Student: The target is a bacterial ferric uptake regulation protein: MEVNNIIDHLTQHGVKPSPQRLNIYKYLIEEKNHPTVDTIFKDLIGAMPTLSKTTVYNTLKLFIDKGVAKVINIENNETRYDADTSIHGHFKCEKCLKVFDINIDMSEIKTLDISGFLIKETHFYLKGICKKCRSD
The starting minibinder is: GIEELKKKIEKILEEVKEEFKKKHPDKKLNLNVAIREELDRHYIYVFAKTENDNNAKFFFFQVEIKEGEDEDELLKRVRQRLKQTLKYLEKR

Backbone model:
């Protein structure tokens, strides 16, 4: 059932399944670590010796183009990826460098003057010191 | 049929789970199978995941069902791929 659900999800979004695509997608949904290309590559190369960083990048680009992943641009020099395409926010801890998911209630945002605009993407980024790093 | 083949593969998966549990009692092995038709080809997908208290590893593999292939040879290929996958999952 879980295998079929992942394959159905990718297929419904126009992503033909392959071992590389399934393994990269599963990595995103299981690890939930907002990874870079380098992180994904390093973690998967042991199982897929022919994997390249280019293949990881092109797969992630495909996932973004097809709407099964999105880019997290919280830092200019560090592209991260997220399979959760729902509207939510991200918090980066400046001490441990981890990125956390933040729930956003859009109904609490009352002062947006965006009448007449077509909104294609919404991003909400926070930076600071996380709870664990504040207690250390 | 396809459902009968899936049941035979599931039996293989249960045998492998029991063998893995004996060899690695501190780890849990989860195995799932799907058989899918994609265009006019059929594929067996197997998902394998190991985990302990703080660590998890996983891998998907795919085996194409070739036209006219003997079922025993197909099941042998599934077992060989599963064995290779488990070697990967057993590593640190």
Where do they meet?

Tutor: Three binder strands and a helix lie against a mostly helical site. The target offers nonpolar V3, I7 and L22, polar N4 and N23, and charged D8, K26 and E30, among others. Every structure and binding effect we discuss is computed, not measured.

Student: The first design changes binder R to T at position 36 and F to Q at position 60. R36 touches target N4, I7 and D8, while F60 rests against target V3, I6, L22, N23 and K26. Which is predicted to bind more tightly, this or the start?

Tutor: The start, by far. The variant finds no reliable pose. It gives up both a charge and a nonpolar ring, so neither mutation can be blamed alone.

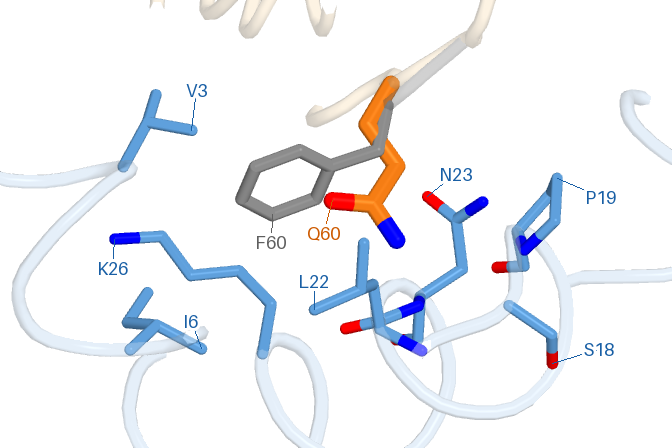
F to Q at position 60 is laid onto the earlier pose, with the old side chain gray, the new one orange, and target residues including V3, L22 and N23 blue. Throughout, dashed lines are the polar contacts of just the one model drawn; the discussion ignores those that don't recur across predictions.

Student: Take R to I at position 36 alone. This first-strand arginine hydrogen-bonds to target N4, leans on I7 and forms a salt bridge with D8. Is predicted binding lower or higher?

Tutor: Much lower, with no dependable placement. Isoleucine could cover target I7, but it cannot replace the polar interactions, which probably matter here.

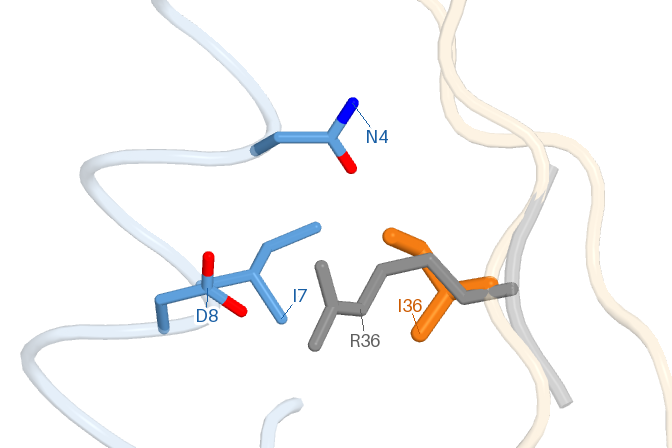
R to I at position 36 is overlaid on the earlier pose beside target N4, I7 and D8.

Student: Next come N to D at position 32 and E to F at position 38. N32 only grazes target E2 and V3, and E38 hardly reaches target P17. Predicted gain, loss, or wash?

Tutor: Gain, and both carry forward. Binder D32 sits against target V3, and F38 against target K16 and P17. Binder Y45 gains a hydrogen bond to the target's P17 backbone, though binder A34 loses target V3. A ring plausibly suits proline's nonpolar surface, but either mutation could be responsible.

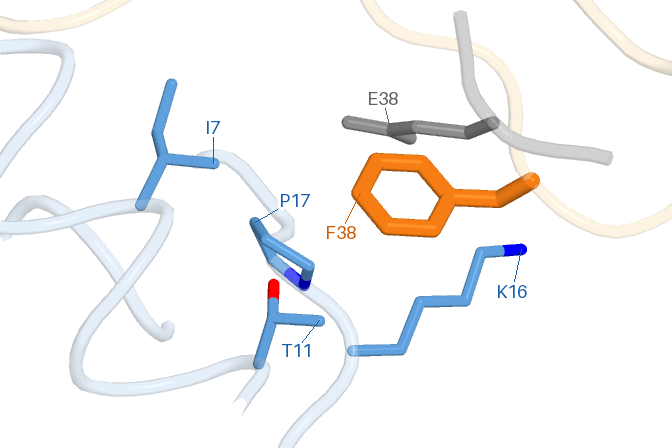
E to F at position 38 is shown with target I7, T11, K16 and P17.

Student: Binder R92, in a loop, just brushes target D43. How does R to Q at position 92 alter the modelled interaction?

Tutor: It leaves it essentially unaltered, so R92 stays. Glutamine makes no lasting target contact, and there was probably little to lose.

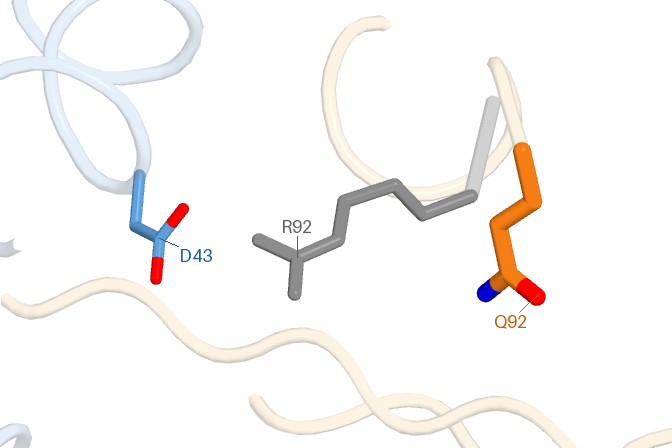
R to Q at position 92 is shown with target D43.

Student: Would F to L at position 38, with F to E at position 60, tend to improve or spoil predicted binding? F38 covers target K16 and P17, and F60 the patch around target V3 and L22.

Tutor: They spoil it badly, leaving no convincing pose. Burying a carboxylate among nonpolar residues is likely costly, though losing the ring at 38 may contribute.

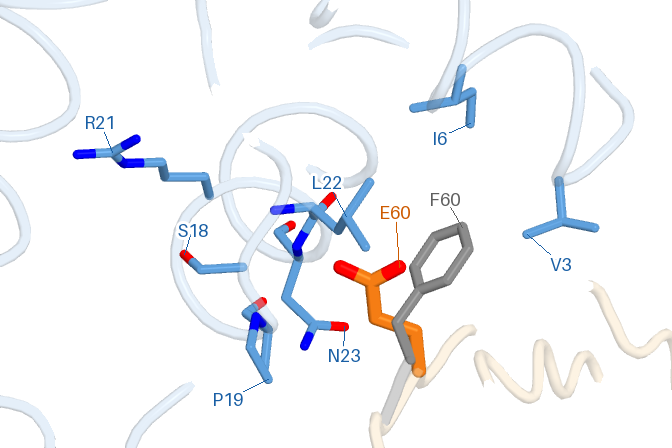
F to E at position 60 is laid onto the earlier pose near target V3, I6, L22 and N23.

Student: Compare F to T at position 38, replacing the ring on target K16 and P17, with the best design so far. Which is expected to bind more tightly?

Tutor: The best design so far, by a wide margin. The variant's placement is uncertain. Threonine may be too short for this patch, but the start manages with glutamate hardly touching it, so lost contact is an incomplete explanation.

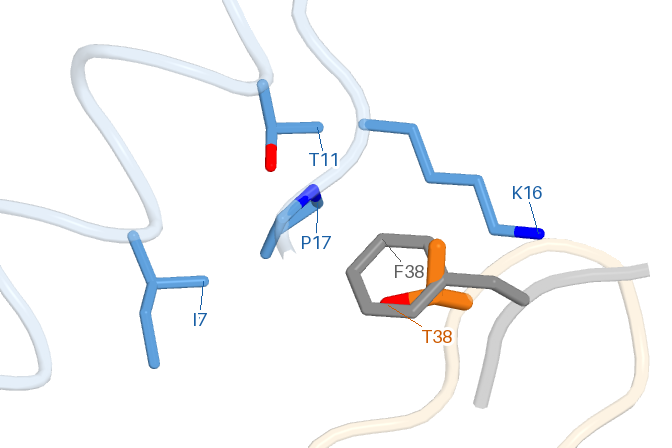
F to T at position 38 appears beside target I7, T11, K16 and P17.

Student: Is computed binding lower or higher after F to L at position 58 and F to W at position 60? F58 lies against target K26, Y27 and E30, and F60 against the target's V3 and L22 patch.

Tutor: Far lower, without a trustworthy pose. Shrinking one third-strand side chain while enlarging another may upset the fit, but this design cannot separate the effects.

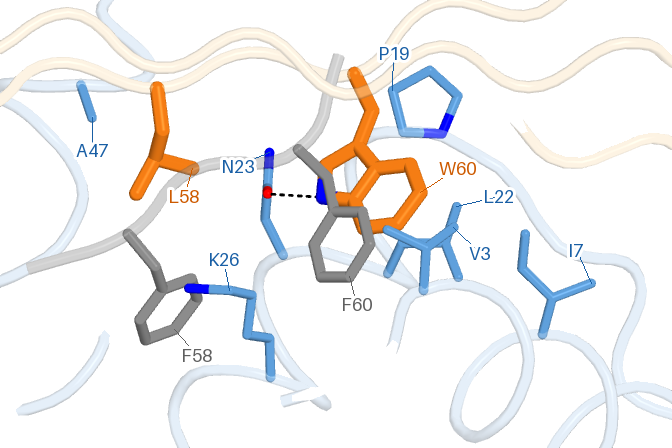
F to L at position 58 and F to W at position 60 appear with target V3, L22, N23 and K26.

Student: A quick check on Q to Y at position 62, where glutamine rests on target P19: predicted gain, loss, or wash?

Tutor: A large loss, and no clear pose emerges. Rings often suit proline, so perhaps tyrosine is too bulky here, but the contacts don't settle it.

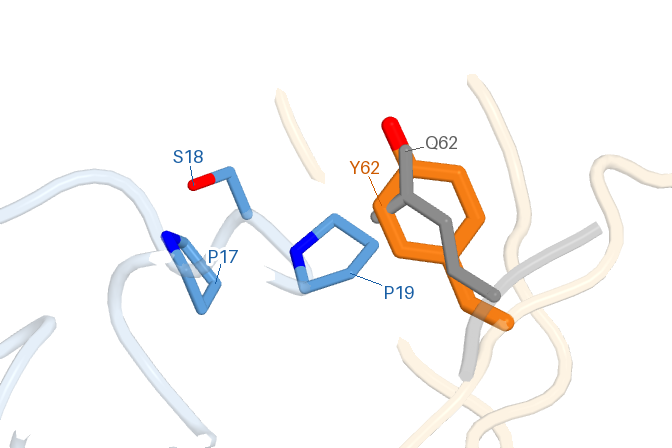
Q to Y at position 62 is shown near target P17, S18 and P19.

Student: Binder F47, on the second strand, touches target V3 and K26. How does F to L at position 47 alter the predicted interaction?

Tutor: It is enhanced, and L47 joins D32 and F38 in the best design so far. Leucine nestles against target E2 and V3, and binder D32 gains a hydrogen bond to the V3 backbone. Binder K49 switches its salt bridge from target E30 to E2. There are costs: K49 nears the like-charged target K26, binder F38 loses target K16, and binder Y45 loses its bond to target P17. The smaller side chain may let the sheet settle better against the start of the target's helix.

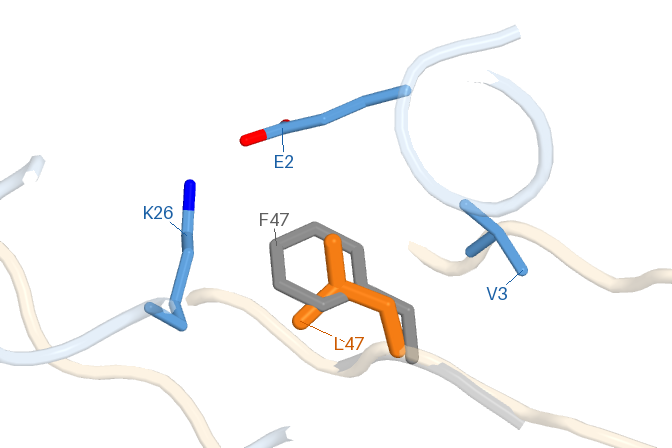
F to L at position 47 is shown with target E2, V3 and K26.

Student: Binder Y45 lies against target I7, P17 and L22. Is Y to R at position 45 expected to improve or spoil binding?

Tutor: To spoil it severely, with no credible docking. That largely nonpolar surface probably suits a ring much better than a charge.

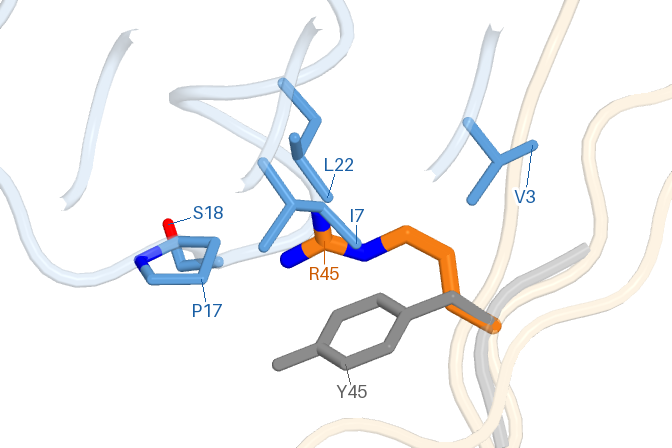
Y to R at position 45 is overlaid on the earlier pose near target I7, P17 and L22.

Student: Binder F60 now touches target V3, I6, L22 and K26, with a backbone hydrogen bond to N23. Which is predicted to bind more tightly, F to T at position 60 or the best design so far?

Tutor: The best design so far, by a long way. The variant cannot be placed reliably. Threonine is probably too small and polar for this patch.

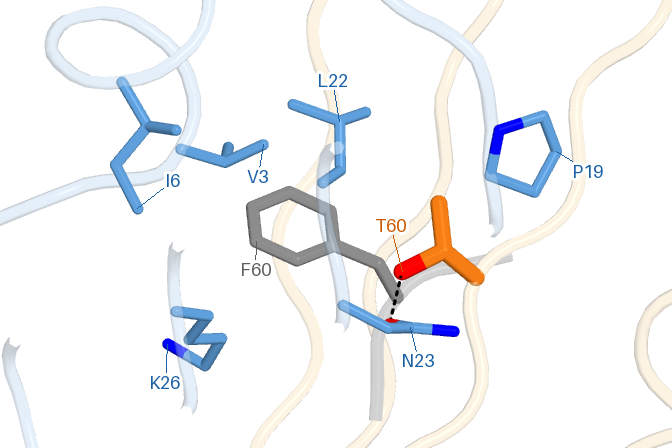
F to T at position 60 appears among target V3, I6, L22, N23 and K26.

Student: And after F to S at position 60, replacing the same ring on target V3, I6, L22 and K26, is modelled binding lower or higher?

Tutor: Much lower, again with no settled pose. Serine could in principle keep the backbone hydrogen bond, which suggests that side-chain packing is needed too.

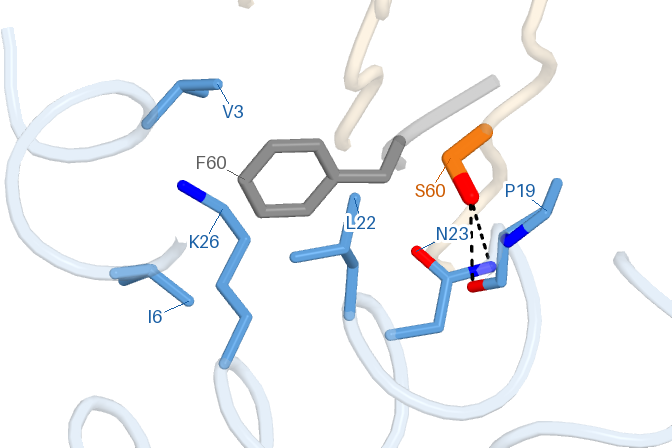
F to S at position 60 appears among target V3, I6, L22, N23 and K26.

Student: Binder F59 touches target N23, A47 and M48. Is F to N at position 59 a predicted gain, loss, or wash?

Tutor: A wash, so F59 stays. Asparagine hydrogen-bonds to target N23 and the backbone of A47. Those bonds may compensate for the lost packing, since this part of the target offers polar partners.

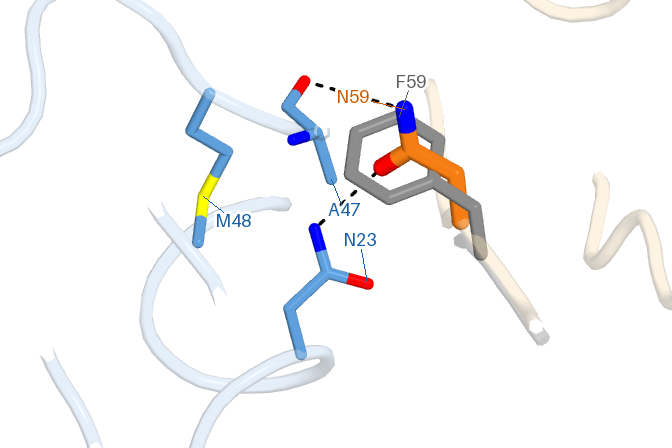
F to N at position 59 is shown with target N23, A47 and M48.

Student: How does F to L at position 58 alone alter the computed interaction? The ring lies along target K26, Y27 and E30.

Tutor: It is greatly diminished, and no dependable pose remains. Leucine is nonpolar too, so the ring's broad, flat face is probably what suits the tyrosine and the two long charged side chains.

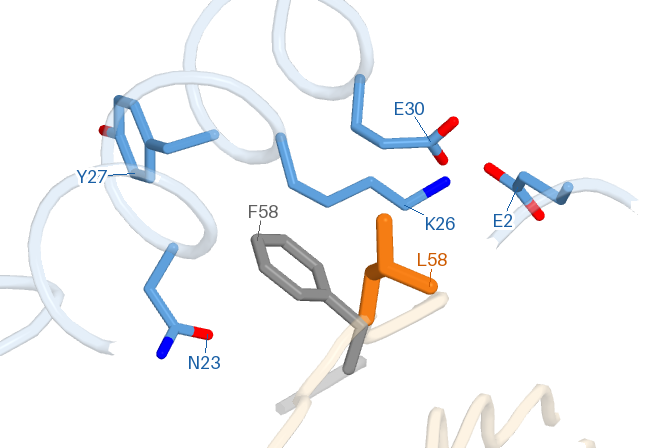
F to L at position 58 is laid onto the earlier pose beside target K26, Y27 and E30.

Student: Does F to W at position 60 alone tend to improve or spoil predicted binding? The old contacts are again target V3, I6, L22, K26 and the bond to N23.

Tutor: It tends to spoil it, though the binder still docks. Tryptophan keeps those contacts and adds packing against target I7 and N23, but binder D32 loses its hydrogen bonds to the target backbone at E2 and V3. The larger ring may nudge the sheet out of position, so touching more need not help.

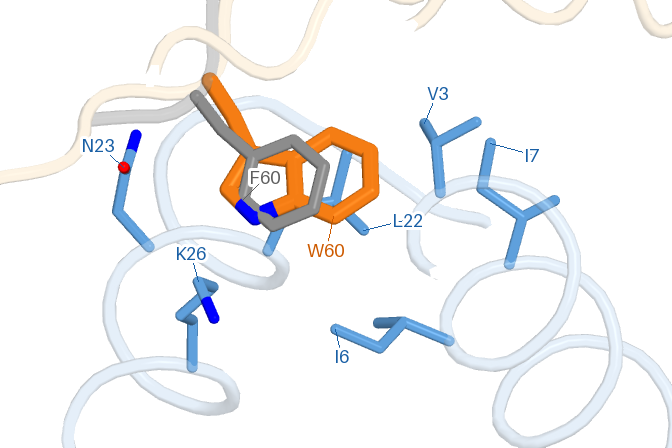
F to W at position 60 is shown with target V3, I6, I7, L22, N23 and K26.

Student: Consider Y to K at position 45 with F to H at position 60. Y45 covers target I7, P17 and L22, and F60 the adjoining V3 and I6. Which is expected to bind more tightly, this or the best design so far?

Tutor: The best design so far, by far. The variant has no convincing placement. Both mutations bring polarity to a nonpolar surface, a likely cause, though their shares are unknown.

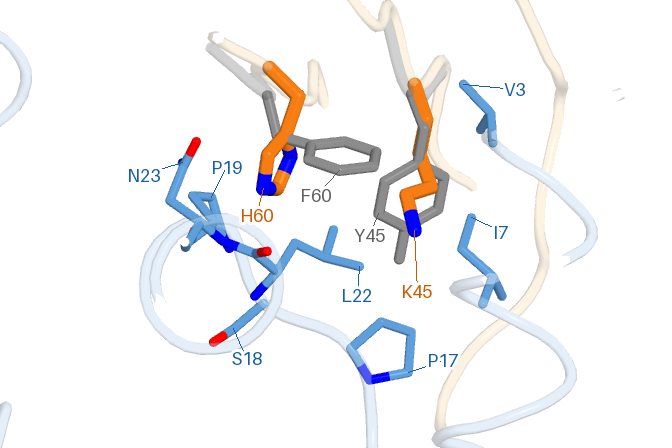
Y to K at position 45 and F to H at position 60 are overlaid on the earlier pose near target V3, I7, P17 and L22.

Student: Is predicted binding lower or higher after F to I at position 60, where the ring meets target V3, I6, L22 and K26?

Tutor: Higher, and the mutation is kept. Isoleucine gives up target I6 but holds V3, L22, K26 and the backbone hydrogen bond to N23. Binder A34 now touches target N4, binder Y45 regains its bond to the target's P17 backbone, and binder K49 pairs with target E30 instead of E2. Isoleucine favors strands and may supply enough nonpolar bulk without crowding. Threonine also favors strands, so that property alone seems insufficient.

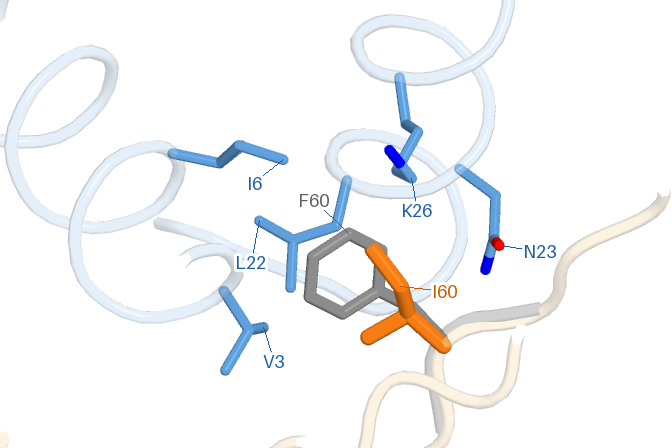
F to I at position 60 is shown with target V3, I6, L22, N23 and K26.

Student: Which design is best overall?

Tutor: The one carrying D32, F38, L47 and I60, which is predicted to bind far better than the start, with a confidently modelled interface: GIEELKKKIEKILEEVKEEFKKKHPDKKLNLDVAIREFLDRHYIYVLAKTENDNNAKFFIFQVEIKEGEDEDELLKRVRQRLKQTLKYLEKR

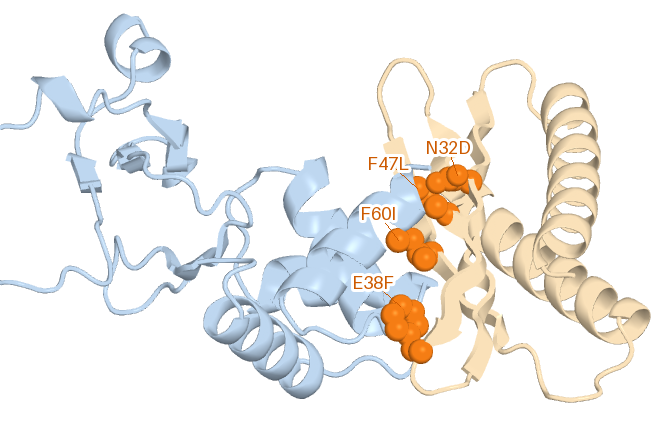
The final complex shows the target in pale blue and the binder in pale orange, with side chains that differ from the start as orange spheres.

Student: What does this target want from a binder?

Tutor: The predictions favor a sheet with a nonpolar center over target V3, I7 and L22. On the binder, that means medium-sized aliphatic residues at 47 and 60, beside tyrosine at 45. Around them, they favor arginine at 36 for target N4 and D8, and a ring at 58 for target K26, Y27 and E30. Binder F38 on target P17 and binder D32 at the target's E2 and V3 backbone are favored as a pair. Binder position 59 accepts either phenylalanine's packing or asparagine's hydrogen bonds, and 92 seems to matter little.

The predictions argue against polar, charged or oversized side chains at 60, positive charge at 45, isoleucine at 36, threonine at 38, leucine at 58 and tyrosine in place of the glutamine at 62.